Fitting a nanobody to an Actinomadura scramblase

How does a binder hold a surface where acidic side chains lie beside a large aromatic ring? Charged groups give up favorable contact with water when an interface closes over them, while rings and hydrocarbon chains need a close fit. This site, on a scramblase from Actinomadura or possibly one domain of it, poses both problems together.

The target sequence: MSALFGTGELLFSDDVFTDWEGAVLARVRRPRQTWRTMFTSGGKLQVVRADETLLFEMPNVDTGGVDEFRVEAADGIPPASVRKRRKLSPLKLEYTVQDDAGTPLGAVKTNPAWSPVEAEGTSGSPVATARLTGGHSWTVDLRANTSPGWDAVMLAMVIIADEMQGELSGMG

The starting binder, a nanobody of 114 residues: DVQLQESGGGLVQAGGSLRLSCAASGSISSFDKVGWWRQAPGKEREFVARIDDDGTIKLADSVKGRFTISIDSAENTLALQMNRLKPEDTAVYYCFAYRGILYWGQGTQVTVSS

Backbone model:
């Protein structure tokens, strides 16, 4: 069960995270592309609750690949740093996750197809899984035994994975 | 892998009824969740109805009292009976089935004219 949402079973499509009844749990707010954002990191994505309360910020992935970033969480959600591990095989992608003190929290693992996306704690225990489904949506399973902030990290990784899938298209 | 195919969509006047069916290539009763979502042009996908593996039925508030979801075990189909249809029910209706992997049908158009 998710610490942020009271459910660990989420769906993601069209920049919206919902439960399995369509109740909005979080939304992705993207910055407008402006000449000003061309001279910065392209702004930041904000992930907000249904009532627009900020959950966390992350880099705008539309400006390029993401090798290292910080989940800049709001009050009550610990921040985390995510860094792509170098020199893995061509069949594996891995990101290490740590808190602000540099303490390892675990890893997020995927592959060049970006599905599934699997999060593990330091012992290798499952933390979360996201899978791309037909129709350009995702199932997201957040386990109840995660450390604080893992929900935010996993949501950020799902947003990144969706961007790496390339084009979004609607169902049929 | 599971194949899902919707049928029964069409054009109907407000106040009318339609019955959608979803045929599955595997046993429909074996899934953890089966149900329907819909999407109107330019709008986000919207939950409509679901049956869980313990028999629990969930319906969106906007369709309670008007829509009924059921499984026909003999025909291995999921059905959505839609009564007292309104123009705002106009959408493409998608059948889904979930068992660790989420499967979607291709969708069937429902159009409700005033």
């Amino acid at each position: 069960m998710s610490a942020l949402f009271g459910t660990g079973e989420l769906l993601f499509s069209d920049d919206v995270f919902t439960d399995w009844e369509g109740a909005v749990l979080a939304r992705v707010r993207r910055p407008r592309q402006t000449w000003r954002t061309m001279f910065t990191s392209g702004g930041k994505l904000q992930v907000v609750r249904a009532d627009e309360t900020l959950l966390f910020e992350m880099p705008n992935v539309d400006t390029g690949g993401v090798d290292e970033f910080r989940v800049e969480a709001a009050d009550g959600i610990p921040p985390a740093s995510v860094r792509k591990r170098r020199k893995l095989s061509p069949l594996k992608l891995e990101y290490t996750v740590q808190d602000d003190a540099g303490t390892p929290l675990g890893a997020v693992k995927t592959n060049p197809a970006w599905s599934p996306v699997e999060a593990e704690g330091t012992s290798g225990s499952p933390v979360a899984t996201a899978r791309l489904t037909g129709g350009h949506s995702w199932t997201v399973d957040l386990r109840a035994n995660t450390s604080p902030g893992w929900d935010a990290v996993m949501l950020a990784m799902v947003i990144i994975a969706d961007e790496m899938q390339g084009e979004l298209s609607g169902m049929g | 892998d599971v194949q899902l195919q919707e049928s029964g969509g069409g054009l109907v006047q407000a106040g009318g009824s339609l019955r959608l069916s979803c045929a599955a290539s595997g046993s429909i009763s074996s899934f953890d969740k089966v149900g329907w979502w819909r999407q109107a042009p330019g709008k986000e996908r919207e939950f409509v109805a679901r049956i869980d593996d313990d028999g629990t039925i969930k319906l969106a508030d906007s369709v309670k009292g008007r829509f009924t979801i059921s499984i026909d075990s003999a025909e291995n189909t999921l059905a959505l009976q839609m009564n007292r249809l309104k123009p705002e029910d106009t959408a493409v209706y998608y059948c889904f089935a979930y068992r660790g992997i989420l499967y979607w049908g291709q969708g069937t158009q429902v159009t409700v004219s005033s």

Numbering runs sequentially along each chain and follows no antibody scheme. Every structure and outcome here is a computer prediction, and none is a measurement.

The target presents E9, L11, R131, L132, T133, T139 and D141 on strands, and W20, E21 and G22 in a loop. At the start, the binder's K33, F96, Y98 and L102 gather around the target's W20, while its F47, R50 and K58 meet the target's E21. Each trial makes swaps in the running best, initially the starting binder, and is compared with it.

Q: Is the variant with R to Y at position 50 predicted to lose affinity for the target?

A: Yes, predicted affinity is lost, and the swap is dropped. The binder's R50, in CDR2, forms a salt bridge with the target's E21 and a hydrogen bond to the backbone of its W20. The tyrosine variant cannot be placed reliably on the target, plausibly because a neutral ring cannot replace that charge pairing.

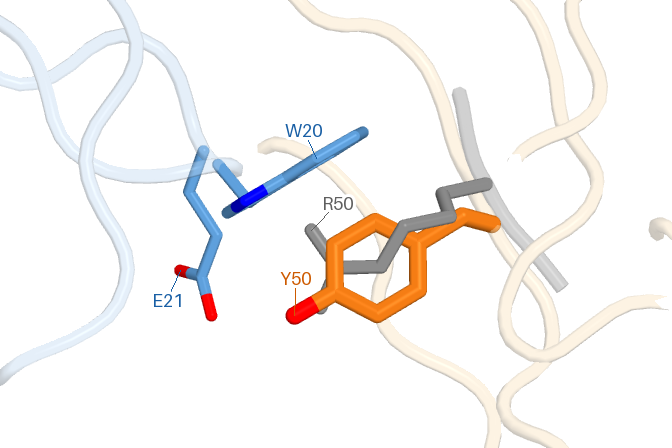
R to Y at position 50 beside the target's W20 and E21, with the old side chain gray, the new one orange and target residues blue. Here and below, any dashes link polar atoms that lie close in one sampled model; a bond that most other predictions lack is treated as absent in the text.

Q: What is the verdict on R to T at position 50 with Y to L at position 98?

A: Strongly detrimental to predicted binding, so neither stays. Threonine lacks the reach and charge that R50 offers the target's E21, and leucine removes the CDR3 ring lying against the target's W20. No dependable pose emerges, and either swap could be responsible.

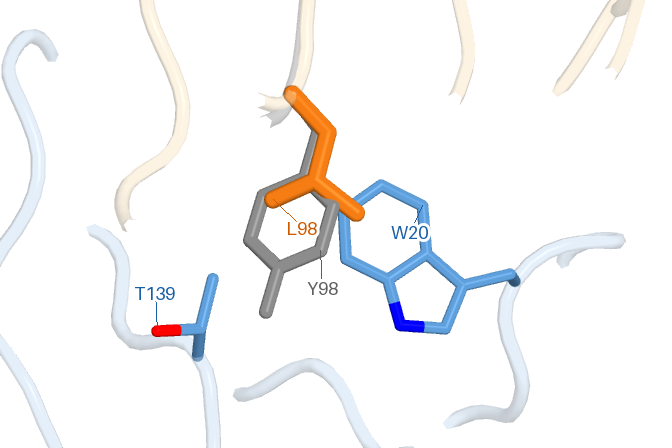
Y to L at position 98, laid onto the earlier design's pose, with the target's W20 and T139.

Q: Will K to R at position 58 with G to Q at position 100 let the binder engage the target more strongly?

A: Yes, more strongly in the prediction, and this becomes the running best. In CDR2, K58 only rests against the target's E21, whereas R58 also forms a salt bridge with it. In CDR3, G100 grazes the target's R131, and Q100 brushes both R131 and T139. The binder's Y98 also gains contact with T139. The salt bridge is an appealing explanation, but neither swap is tested alone.

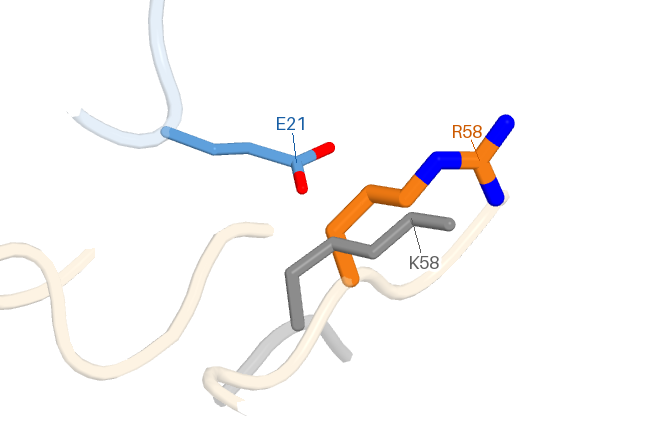
K to R at position 58, with the target's E21.

Q: Is the variant with F to I at position 96 and L to W at position 102 expected to lose affinity?

A: Yes, the expected loss is large, and both swaps are discarded. These CDR3 positions both touch the target's W20, and L102 also reaches its T133 and T139. The variant has no trustworthy placement. Removing one ring may leave a gap, and adding a bigger one may crowd the strand.

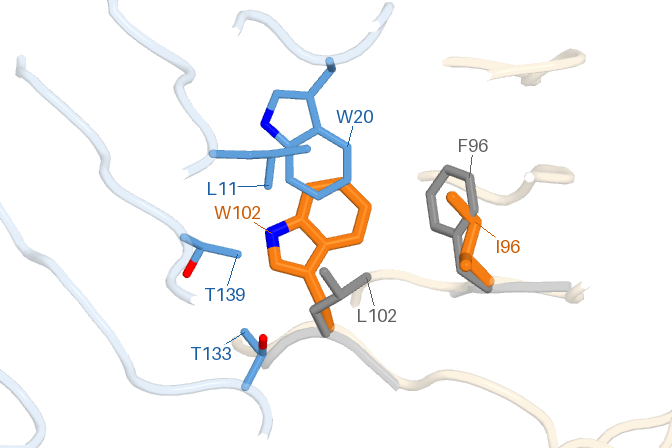
L to W at position 102 and F to I at position 96, laid onto the earlier design's pose, with the target's L11, W20, T133 and T139.

Q: What is the verdict on D to K at position 54 with R to K at position 58?

A: Strongly detrimental in the model, and the running best stands. The binder's D54, in CDR2, has no lasting target contact, while R58 pairs with the target's E21. The variant's pose is uncertain. Since the starting binder docks with lysine at 58, the charge reversal at 54 may contribute, though the contacts do not show how.

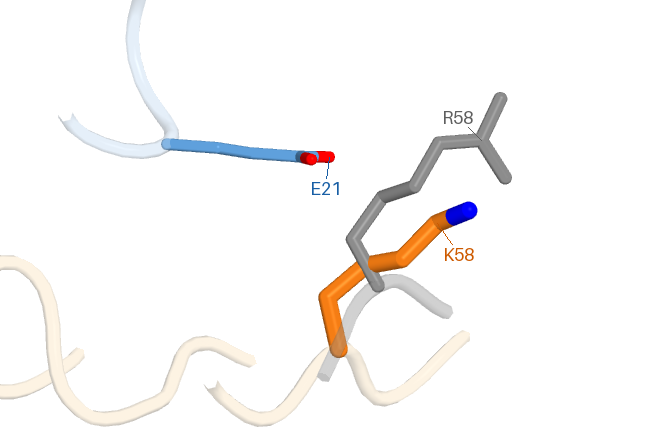
R to K at position 58, with the target's E21.

Q: Will R to W at position 58 with F to L at position 96 let the binder engage the target more strongly?

A: No, far less strongly by prediction, so both are set aside. Tryptophan cannot form the salt bridge that R58 makes with the target's E21, and leucine offers the target's W20 less flat surface than F96 does. These remain possible causes, as the model settles on no clear arrangement.

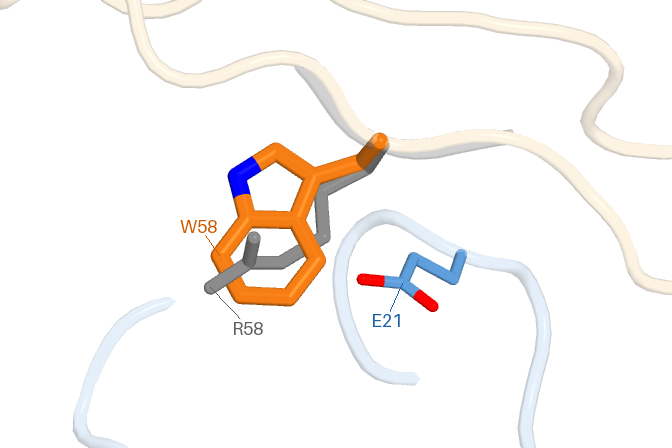
R to W at position 58, laid onto the earlier design's pose, with the target's E21.

Q: Is the variant with K to T at position 33 and Y to T at position 98 predicted to lose affinity?

A: Yes, predicted affinity falls sharply, and neither swap is kept. K33, in CDR1, pairs with the target's E9 and lies against its W20, while Y98 covers the target's W20 and T139. The variant docks without confidence. Threonine is probably too short for one or both jobs.

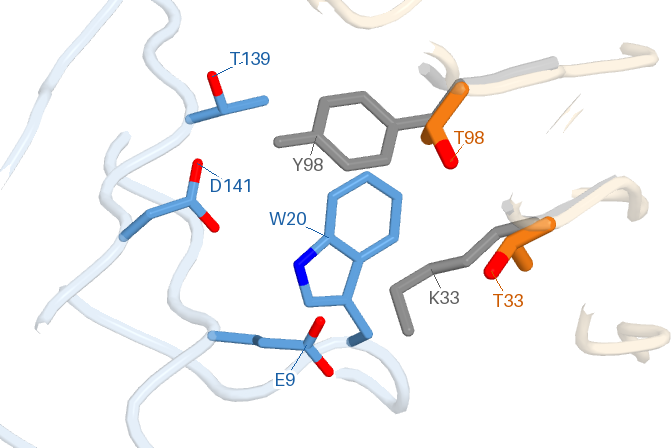
Y to T at position 98 and K to T at position 33, laid onto the earlier design's pose, with the target's E9, W20, T139 and D141.

Q: What is the verdict on R to G at position 58 with Y to M at position 98?

A: Very detrimental to computed binding, leaving the running best unchanged. Glycine removes the side chain that pairs with the target's E21. Methionine is hydrophobic but flexible, and may fit the target's W20 and T139 less well than a ring. No reliable complex is available to separate these effects.

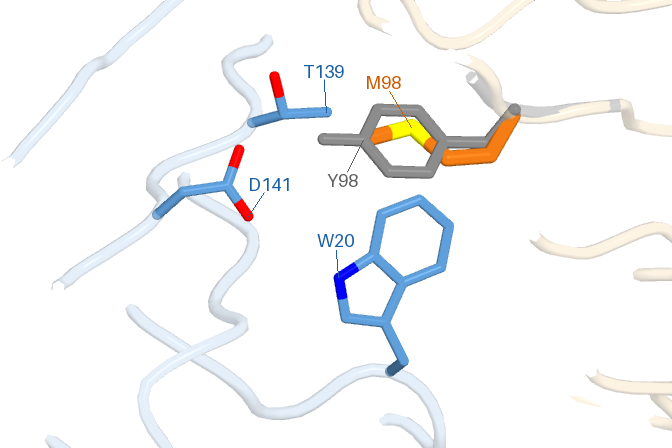
Y to M at position 98, laid onto the earlier design's pose, with the target's W20, T139 and D141.

Q: Will Y to R at position 98 with L to V at position 102 let the binder engage the target more strongly?

A: No, it is predicted to engage far less strongly, and both swaps are dropped. The original residues share the target's W20 and T139. Arginine brings charge into that packing and valine shortens the binder's reach, either of which might explain why no firm pose is found.

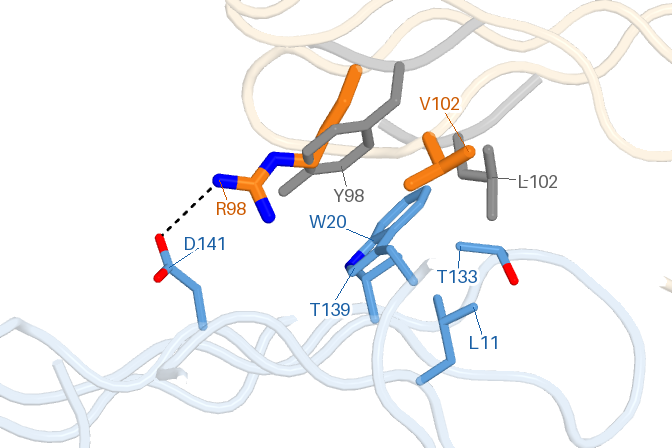
L to V at position 102 and Y to R at position 98, with the target's L11, W20, T133, T139 and D141.

Q: Is the variant with D to R at position 32 expected to lose affinity?

A: No, it gains predicted affinity and becomes the running best. D32, in CDR1, makes no steady contact with the target. R32 forms salt bridges with the target's E9 and D141. This swap comes alone, so the gain belongs to it, most likely because a long, positive side chain replaces an acid near an acidic patch.

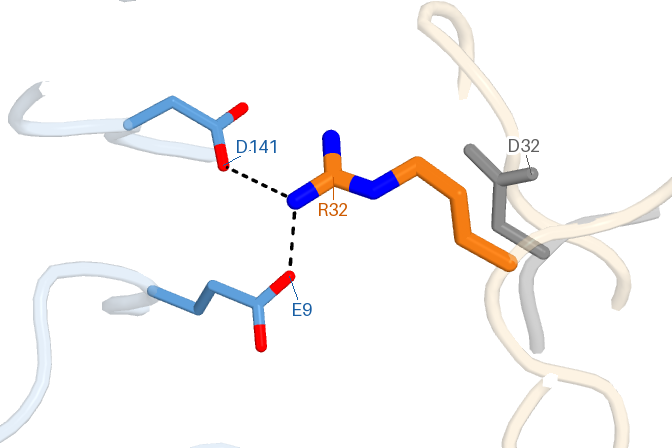
D to R at position 32, with the target's E9 and D141.

Q: What is the verdict on Y to F at position 98 with L to I at position 102?

A: Beneficial for predicted binding, and both are carried forward. F98 keeps the contacts with the target's W20 and T139, but gives up a hydrogen bond to its D141 that Y98 makes in the running best. I102 retains leucine's contacts with the target's W20, T133 and T139 and adds a backbone hydrogen bond to T133. The binder's I101 now meets T133 too, while its framework W37 leaves the target's L11. CDR3 may sit more snugly along the strand, though the credit cannot be divided.

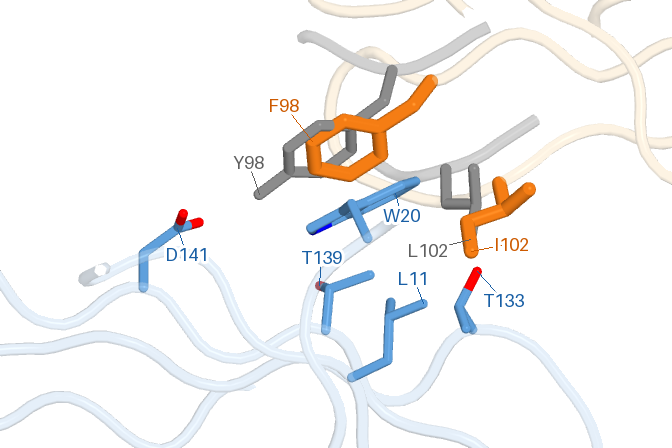
L to I at position 102 and Y to F at position 98, with the target's L11, W20, T133, T139 and D141.

Q: Will K to W at position 33 with F to H at position 98 let the binder engage the target more strongly?

A: No, far less strongly in the model, so neither is retained. Tryptophan takes away the charge that K33 offers the target's E9 and adds bulk near its W20. Histidine puts a smaller, more polar ring where F98 meets the target's W20 and T139. The pose is unresolved, so the new contacts are unknown.

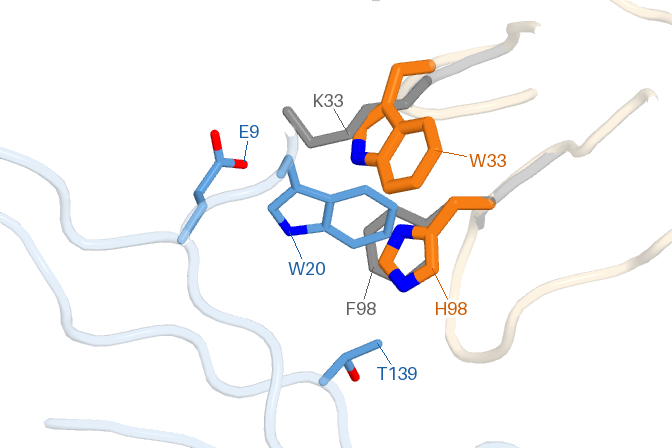
F to H at position 98 and K to W at position 33, laid onto the earlier design's pose, with the target's E9, W20 and T139.

Q: Is the variant with F to L at position 98 and I to Q at position 102 predicted to lose affinity?

A: Yes, by a wide predicted margin, and the running best holds. The pair removes a ring and introduces a polar amide where the binder covers the target's W20 and T139. No convincing docking results, perhaps because this hydrophobic cluster is disrupted.

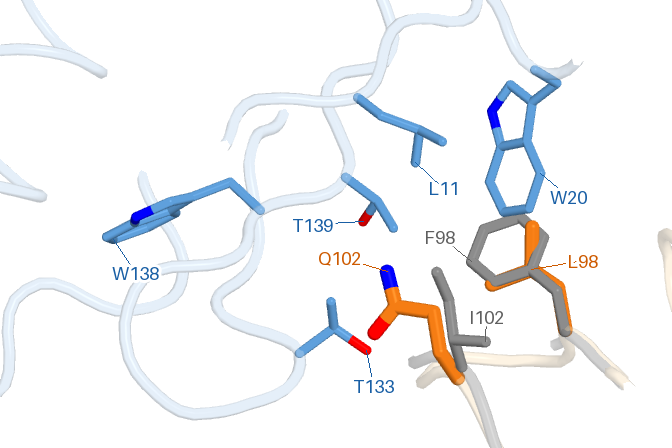
I to Q at position 102 and F to L at position 98, laid onto the earlier design's pose, with the target's L11, W20, T133, W138 and T139.

Q: What is the verdict on R to E at position 32 with R to Y at position 50?

A: Strongly detrimental to predicted binding, and both are discarded. E32 loses the salt bridges to the target's E9 and D141 and sits close to E9's like charge, although it pairs with the target's R143. Y50 leans on the target's W20 but loses the bond to its backbone and the salt bridge to E21. Both swaps plausibly hurt by withdrawing positive charge from an acidic surface.

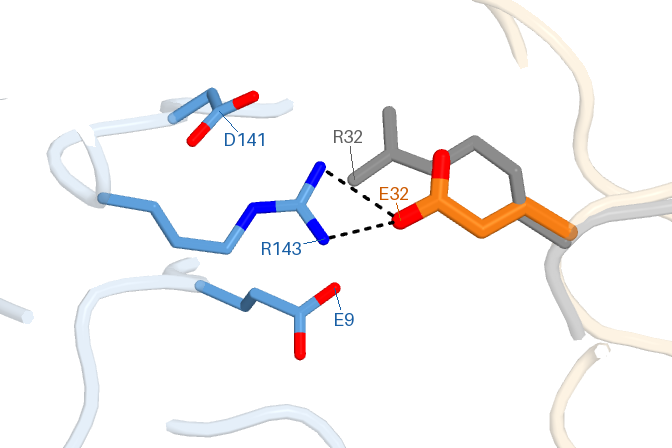
R to E at position 32, with the target's E9, D141 and R143.

Q: Will R to K at position 50 with Q to Y at position 100 let the binder engage the target more strongly?

A: No, the prediction is far weaker engagement, and neither stays. K50 touches the target's W20 and E21 but makes neither arginine's backbone hydrogen bond nor its salt bridge. Y100 rests on the target's R131, as Q100 does in the running best. This suggests that position 50 needs arginine's broad guanidinium group as well as its charge, though tyrosine may share the blame.

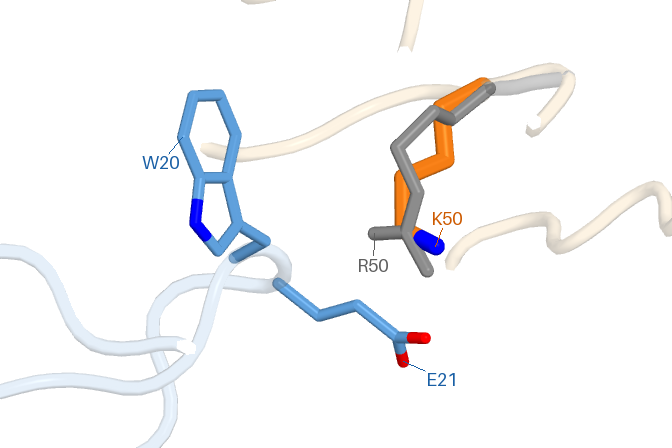
R to K at position 50, with the target's W20 and E21.

Q: Is the variant with D to E at position 52 expected to lose affinity?

A: No, predicted affinity is about preserved, and the running best stays as it is. D52, in CDR2, has no consistent target contact, while the longer E52 approaches the like charge of the target's E9. The binder's W37 gains contact with the target's W20 and E21, and its R58 loses packing against E21. These shifts may roughly cancel.

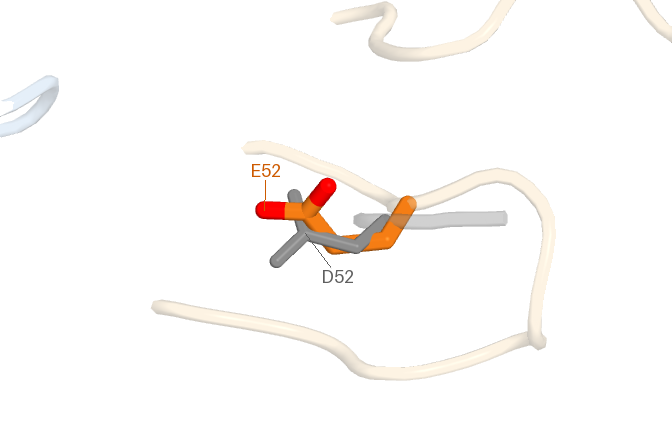
D to E at position 52, with no target residue close enough to be drawn.

Q: What is the verdict on R to K at position 58 with F to H at position 98?

A: Detrimental in the prediction, so both are dropped. K58 still touches the target's E21 but loses the salt bridge. H98 keeps phenylalanine's contacts with the target's W20 and T139, though with a more polar ring. Either difference could account for the decline.

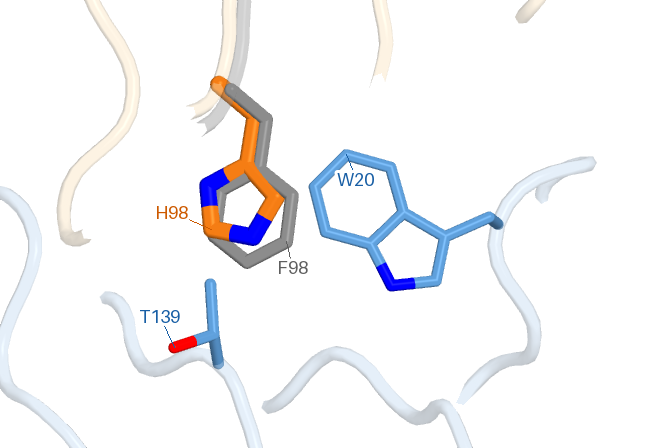
F to H at position 98, with the target's W20 and T139.

Q: Will I to Q at position 102 let the binder engage the target more strongly?

A: No, predicted engagement is far weaker, and isoleucine stays. I102 fits against the target's W20, T133 and T139, with a backbone hydrogen bond to T133. Glutamine alone is enough to leave the pose undetermined. Its backbone could in principle make the same bond, so the likelier problem is a flexible, polar side chain in a place suited to compact hydrocarbon.

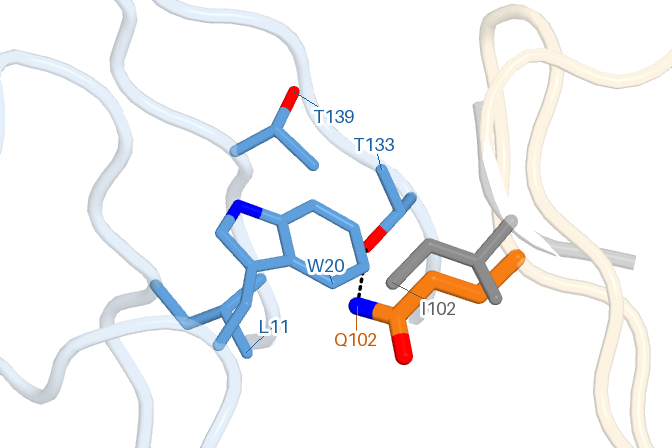
I to Q at position 102, with the target's L11, W20, T133 and T139.

The overall best carries D to R at position 32, K to R at 58, Y to F at 98, G to Q at 100 and L to I at 102. It is predicted to bind far better than the start, with moderate confidence in the modelled interface.

Its sequence: DVQLQESGGGLVQAGGSLRLSCAASGSISSFRKVGWWRQAPGKEREFVARIDDDGTIRLADSVKGRFTISIDSAENTLALQMNRLKPEDTAVYYCFAFRQIIYWGQGTQVTVSS

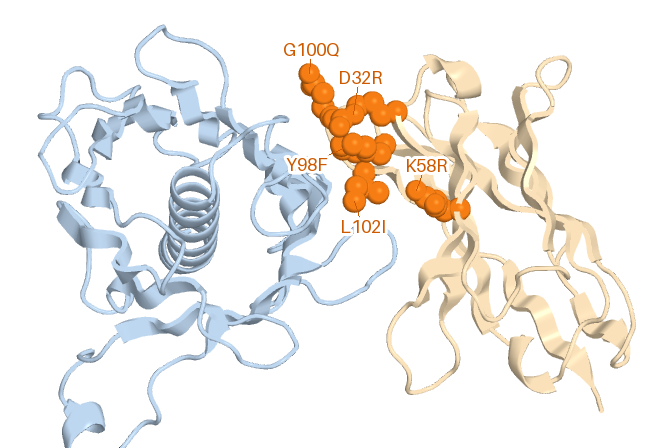
The whole final complex, with the target pale blue, the binder pale orange and side chains that differ from the start shown as orange spheres.

For this target, the predictions favor positive charge around a hydrophobic center. On the binder, R32 pairs with the target's E9 and D141, and K33 with E9. R50 and R58 pair with the target's E21, which the framework's F47 also touches. Swaps made alone support arginine at 32 and 50, while the evidence at 33 and 58 comes from pairs.

Against the target's W20, the predictions favor phenylalanine at binder positions 96 and 98 and isoleucine at 102, again judged mostly from paired swaps. The binder's I101 and I102 extend the contact to the target's T133, and Q100 meets its R131. The predictions disfavor an acid at 32, replacing arginine at 50 and a polar amide at 102. Less certainly, they argue against removing the charges at 33 and 58 or the rings at 96 and 98.